A methionine on one of the target's helices, with leucines for neighbours, marked the site chosen for this design. The target was a HEAT repeat domain-containing protein from Psychrosphaera haliotis, and the binder was a helical miniprotein of 68 residues.

The target sequence was: MNDFMRTPDSSEIIRQPKIELDSETKNHLLSLTSANNSSMRSLAVRNLQFYPEHLDVLLALIKTESEEVVINEVRNSLLALHKIDSMKDVIEHELQKLADKYSDDADITRFCGELLNNINN

The binder began as: MLSEEELEEMKKMAELAKAFYFEFIKLGLEEKAEENFTEIMKELKKAAIGKNSEKIEKFLDKVYKEVQ

Modelled complex:
Amino acid sequence: MNDFMRTPDSSEIIRQPKIELDSETKNHLLSLTSANNSSMRSLAVRNLQFYPEHLDVLLALIKTESEEVVINEVRNSLLALHKIDSMKDVIEHELQKLADKYSDDADITRFCGELLNNINN
Amino acid sequence: MLSEEELEEMKKMAELAKAFYFEFIKLGLEEKAEENFTEIMKELKKAAIGKNSEKIEKFLDKVYKEVQ
């Protein structure tokens, strides 16, 4: 493909789609991350993968979420955000910081350690 | 029977699925739009199973029609 004919492939678009929601809909997404129903929480958390600005929500859930189906989506969303070059160092730093701060919490330490290992391998 | 709070959460999730569907369509990501919408709606139906959920089933049918 020559330079002036280059079109981004589907994987480039899919990795970083610009999903623009109005404020009411964005508020629905955010409120559902703390829904009573764990299936609703897991679906909401899955969609945080498109929003680097909500990294703090994902990090907070590492500390508070107990349902494995939701924890898995926190992991998946962090992995997706980590593929964004500008987010790599911040996510790795925050995961290490949590592991250090909560070193006596086996669930937090295991989650952060396994995720950091996955990211580096 | 779904609690009133659970019903409201499911309705919000269905509206969110619709919003993502049309945003993916705007980006030319038709396959992703269908996959994401179908997966969310499937999970909503699973969450409603066994809870005598005629209200949510009607709402989900409405959302399906709005996406068609």
């Amino acid at each position: 493909m020559n330079d002036f004919m280059r079109t981004p492939d589907s994987s480039e678009i899919i990795r970083q789609p610009k999903i623009e929601l109005d404020s009411e809909t964005k508020n629905h997404l955010l409120s559902l991350t703390s829904a009573n129903n764990s299936s609703m929480r897991s679906l909401a958390v899955r969609n945080l993968q498109f929003y680097p600005e909500h990294l703090d929500v994902l990090l907070a859930l590492i500390k508070t979420e107990s349902e494995e189906v939701v924890i898995n989506e926190v992991r998946n969303s962090l992995l997706a955000l980590h593929k964004i070059d500008s987010m790599k160092d911040v996510i790795e730093h925050e995961l290490q910081k949590l592991a250090d701060k909560y070193s006596d919490d086996a669930d937090i330490t295991r989650f952060c350690g396994e995720l950091l290992n996955n990211i580096n391998n | 029977m779904l609690s009133e709070e659970e019903l409201e959460e499911m309705k919000k999730m269905a509206e969110l699925a619709k919003a993502f569907y049309f945003e993916f369509i705007k980006l030319g990501l038709e396959e992703k739009a269908e996959e994401n919408f179908t997966e969310i709606m499937k999970e909503l139906k699973k969450a409603a199973i066994g809870k005598n959920s005629e209200k949510i089933e009607k709402f989900l049918d409405k959302v399906y029609k709005e996406v068609q």

Structures and binding changes alike came from a prediction model and its interface score, with nothing measured in the lab. Each round made one change to the current lead, the best design up to that point.

We begin on the binder's second helix with E43L, at a glutamate that rested against the target's L43. The result was inferior by the score. Leucine kept that same contact, so pairing two leucines added no new partner, and the charge may have been useful at this position.

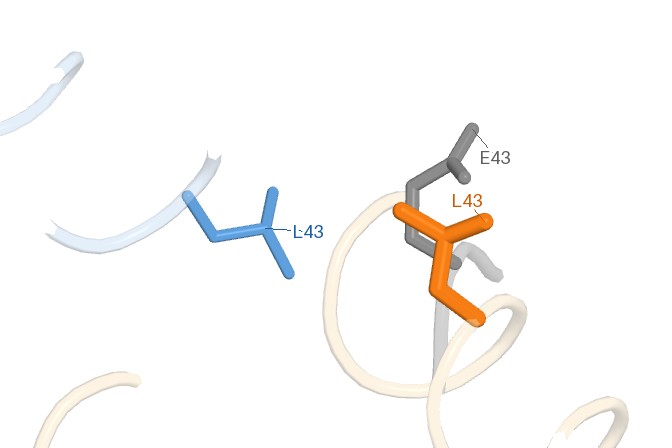
E43L beside the target's L43, with the old side chain in gray, the new one in orange and target residues in blue. The close-ups each come from a single predicted structure, whose polar contacts are dashed; the text follows the consensus of the predictions, so the two can differ.

Round two, F24E, replaced a ring on the first helix that lay against the target's I19 and F50. By the score, this design was far inferior. Glutamate reached only I19, and the binder's F20 also lost touch with F50. A carboxylate was probably a poor cover for these hydrophobic side chains.

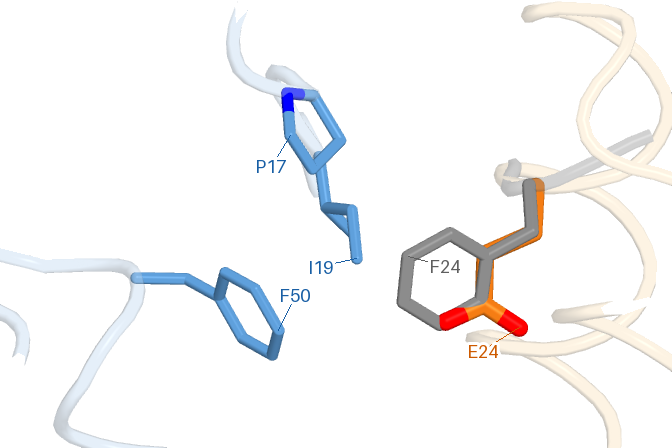
F24E with the target's P17, I19 and F50.

Next came M10N, where the binder's methionine met the target's own methionine, M40. The score rated the variant inferior. Asparagine still touched M40, but a short amide presumably offered it less nonpolar surface.

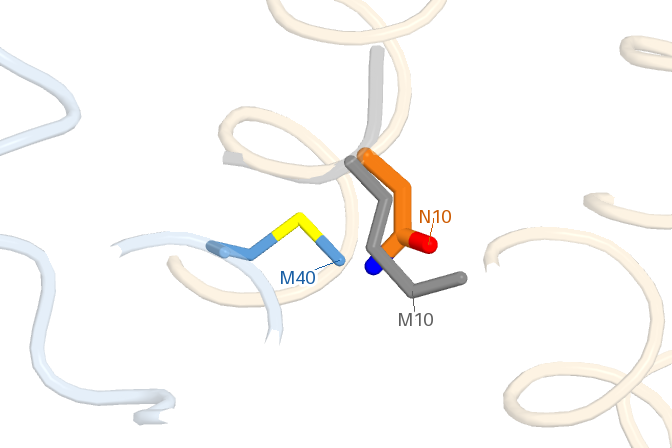
M10N next to the target's M40.

M10E put a longer, charged side chain in place of the same methionine facing M40. It too came out inferior, again with the contact preserved. Together, the two rounds suggested that M40 preferred a hydrophobic partner.

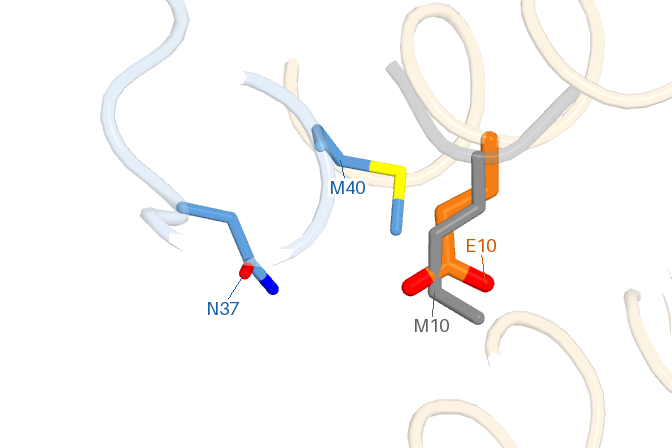
M10E with the target's N37 and M40.

In round five, I40L moved the branch point of a second-helix side chain that leaned on the target's L43. The score was about level. Leucine made the same contact, and either aliphatic shape seemed to serve.

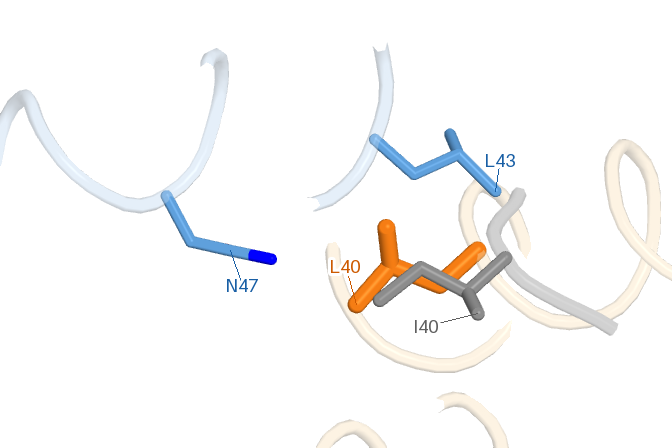
I40L with the target's L43 and N47.

E43D shortened the glutamate beside the target's L43 by one carbon. This proved inferior by the score. Yet aspartate kept the contact and formed a salt bridge with the target's R46, while the binder's L16 picked up the target's T25. Those gains left the decline unexplained, although it was now apparent that charge alone could not stand in for glutamate.

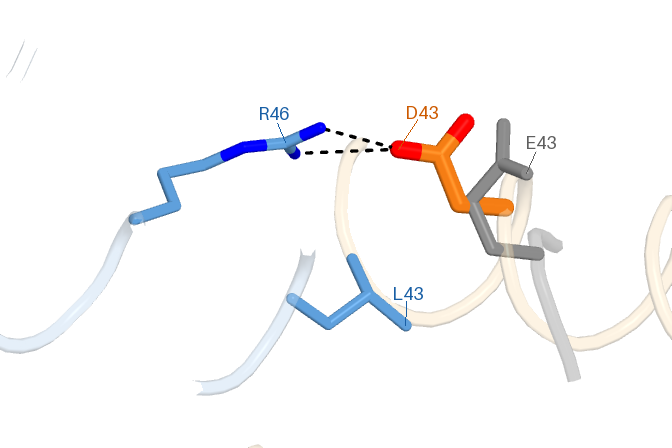
E43D with the target's L43 and R46.

The same shortening near the binder's amino terminus, E5D, affected a hydrogen bond to the target's N36. It made little difference to the score. Aspartate scarcely reached N36, which suggested that this peripheral bond had contributed little.

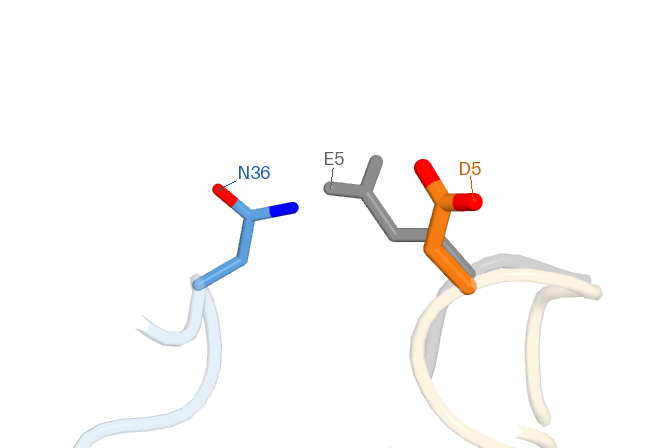
E5D near the target's N36.

One turn along, E9L replaced a glutamate that lay across the target's L32 and A35 and hydrogen-bonded to the backbone of its N36. The score placed this below the current lead. Leucine preserved both nonpolar contacts but could not make the hydrogen bond, the likely source of the loss.

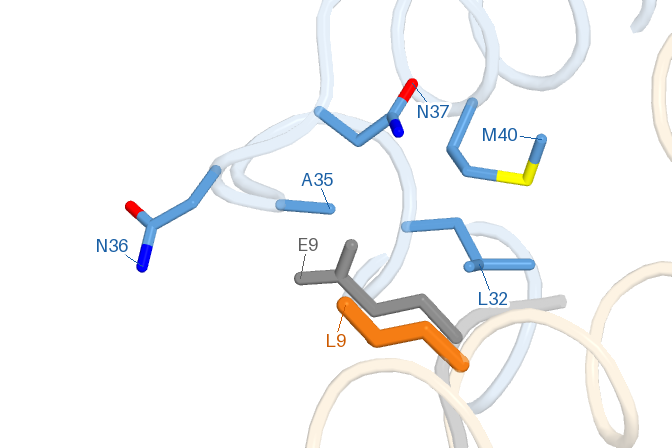
E9L among the target's L32, A35, N36, N37 and M40.

Round nine was E23M, at a first-helix glutamate touching I19 and E20 in a target loop. The design scored as inferior. Methionine held both neighbours and added the target's L21, so the contacts gave no clear reason.

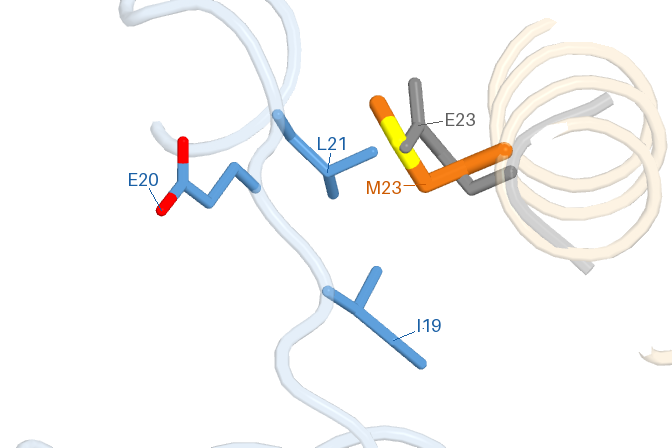
E23M with the target's I19, E20 and L21.

With E23Y, an aromatic ring took that glutamate's place against I19 and E20. This time the design was far inferior by the score. Tyrosine touched only I19, while elsewhere the binder's L29 met the target's P8 and the binder's K32 met the target's F50. The ring may have shifted how the loop sat, and both substitutions hinted that a polar residue suited this edge.

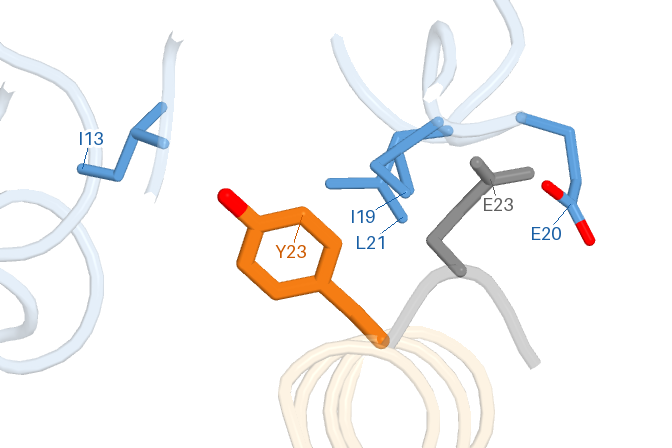
E23Y with the target's I13, I19, E20 and L21.

E9Y returned to the glutamate that spanned the target's L32 and A35 and bonded to the backbone of its N36. An inferior score followed. Like leucine, tyrosine kept the packing and lost the bond, and its hydroxyl supplied no replacement. That strengthened the case for the backbone interaction.

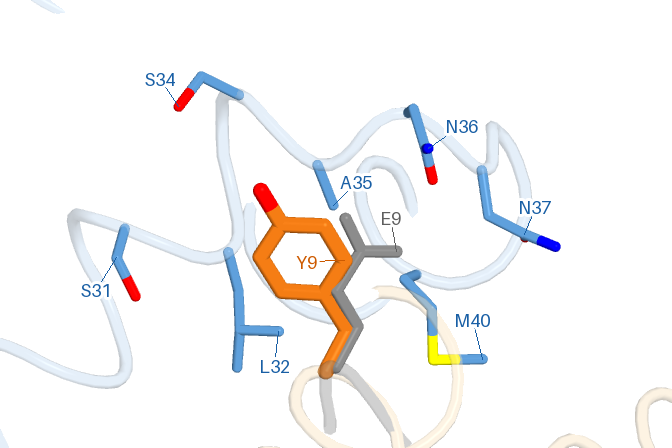
E9Y with target residues including L32, A35, N36 and N37.

In round twelve, L16V trimmed a leucine in the middle of the first helix, where it touched the target's L29. The variant was superior by the score and became the current lead. Valine contacted both H28 and L29 on the target, and the binder's F20 now reached that leucine too. The smaller side chain perhaps let the helices settle together more snugly.

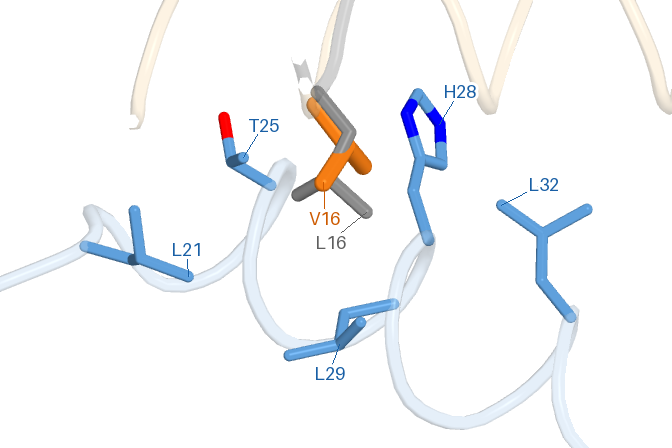
L16V amid the target's L21, T25, H28, L29 and L32.

On that valine background, F20L exchanged a ring surrounded by the target's I19, L21, L29, N47, F50 and Y51. The score hardly moved, and phenylalanine stayed. Leucine retained only L21, N47 and Y51, and the binder's F24 lost the target's P17, but the binder's N36 gained a hydrogen bond to the target's N47. A smaller hydrophobic group was apparently enough, possibly helped by that bond.

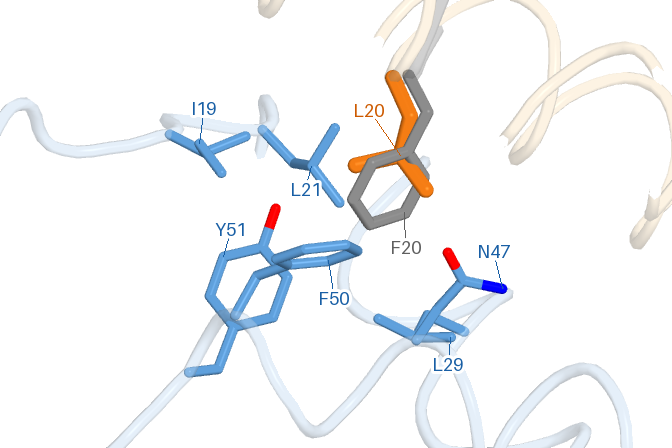
F20L with the target's I19, L21, L29, N47, F50 and Y51.

L29I altered the binder's loop, at a leucine resting on the target's P17. The two designs were essentially tied, so the current lead stood. Isoleucine met the proline as well, suggesting little preference between these shapes.

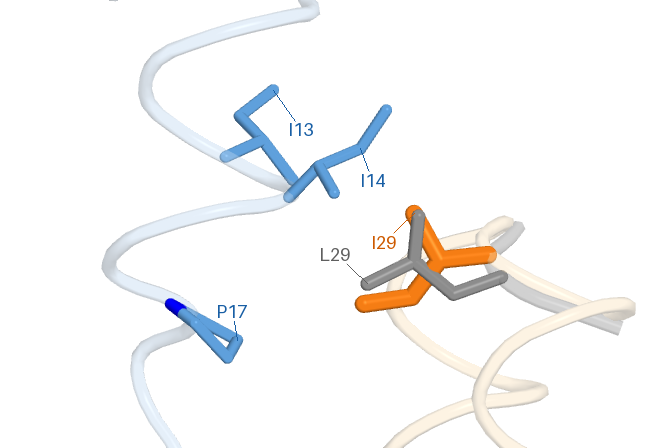
L29I with the target's I13, I14 and P17.

F20K then put a charge where the ring nestled among the target's I19, L21, L29, N47, F50 and Y51. By the score it was inferior. Lysine traded that packing for a hydrogen bond to N47. The binder gained a bond from E6 to the target's N37 and contacts from V16 and A19 to the target's T25, but V16, E23 and F24 lost the target's H28, E20 and F50, respectively. Since leucine had been tolerated, this pocket seemed to need nonpolar character more than aromaticity.

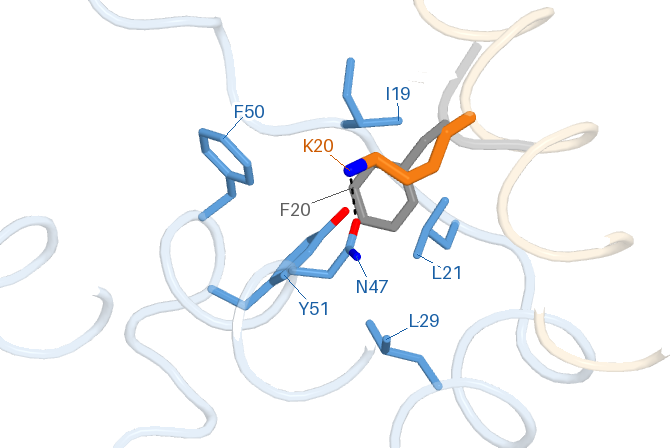
F20K with the target's I19, L21, L29, N47, F50 and Y51.

On the second helix, E39Q neutralized a glutamate that formed a salt bridge with the target's R46. The score remained much the same, and the change was not kept. Glutamine only grazed the arginine, so the bridge probably counted for little, as is common where water competes for the charges.

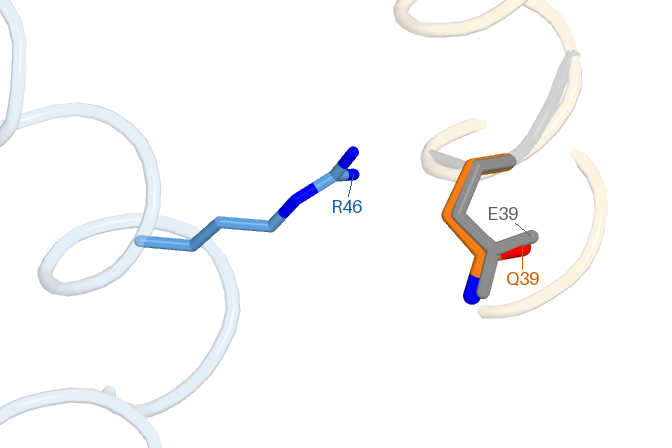
E39Q near the target's R46.

Round seventeen, M13W, enlarged a first-helix methionine set among the target's L32, M40 and L43. The score judged it far inferior. Tryptophan kept those neighbours, added A44 and hydrogen-bonded to the backbone of M40. However, the binder's F24 and L27 both lost the target's P17, and the binder's I40 lost the target's L43. The rigid ring may have acted as a wedge, gaining locally while loosening the fit elsewhere.

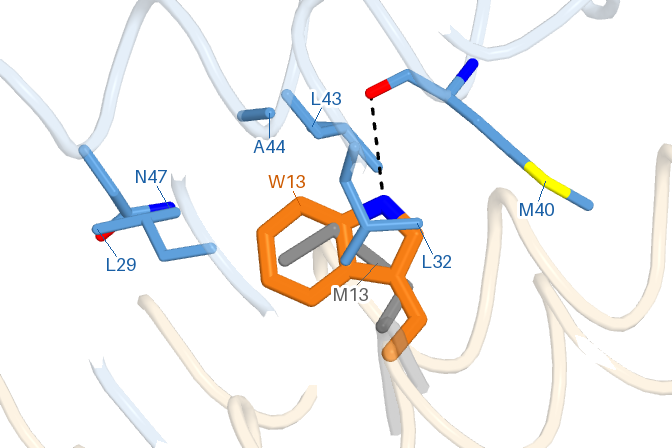
M13W among the target's L29, L32, M40, L43, A44 and N47.

N36H changed an asparagine on the binder's second helix that only brushed the target's N47. This design was superior by the score and took over as the current lead. Histidine formed a hydrogen bond to N47, although the binder's F20 gave up the target's L29. The imidazole's slightly longer reach plausibly bridged a gap that asparagine had left in this design.

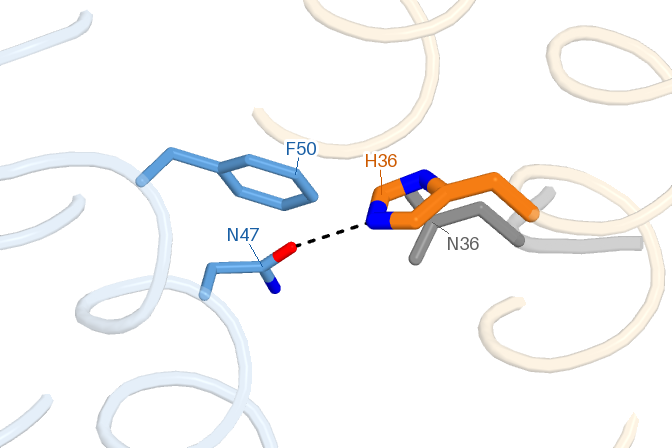
N36H with the target's N47 and F50.

The best design overall therefore carried L16V/N36H. It was far superior to the starting binder by the score, and its interface was predicted with confidence.

Its sequence was: MLSEEELEEMKKMAEVAKAFYFEFIKLGLEEKAEEHFTEIMKELKKAAIGKNSEKIEKFLDKVYKEVQ

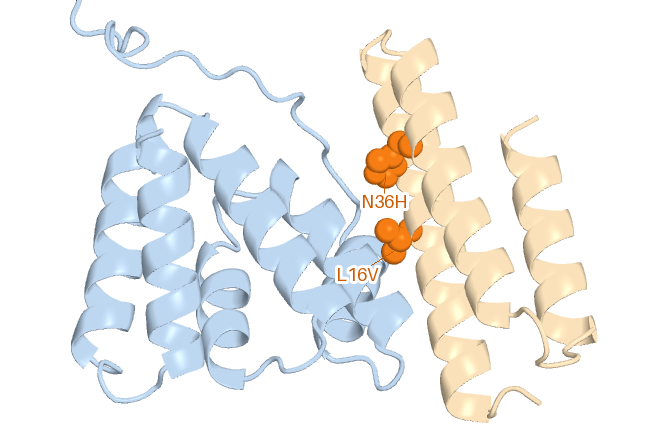
The final complex, with the target in pale blue, the binder in pale orange and the side chains that differ from the start as orange spheres.

So what did this target want from a binder? The predictions favored a hydrophobic stripe along the first helix: methionines at binder positions 10 and 13 around the target's M40, a compact valine at 16 against its H28 and L29, phenylalanine or leucine at 20 near its L21 and Y51, and phenylalanine at 24 over its I19 and F50. Leucine and isoleucine served about equally at binder positions 29 and 40.

Among polar residues, the predictions favored glutamate at binder position 9, bonded to the target's loop backbone, and histidine at 36, bonded to the target's N47. Glutamate also outscored the alternatives tried at 23 and 43, whereas the hydrogen bond from 5 and the salt bridge from 39 looked dispensable. The changes to avoid, by these predictions, were polar or charged groups at 10, 20 and 24, nonpolar replacements for the favored glutamates, and above all a charge at 24 or a bulky ring at 13 or 23.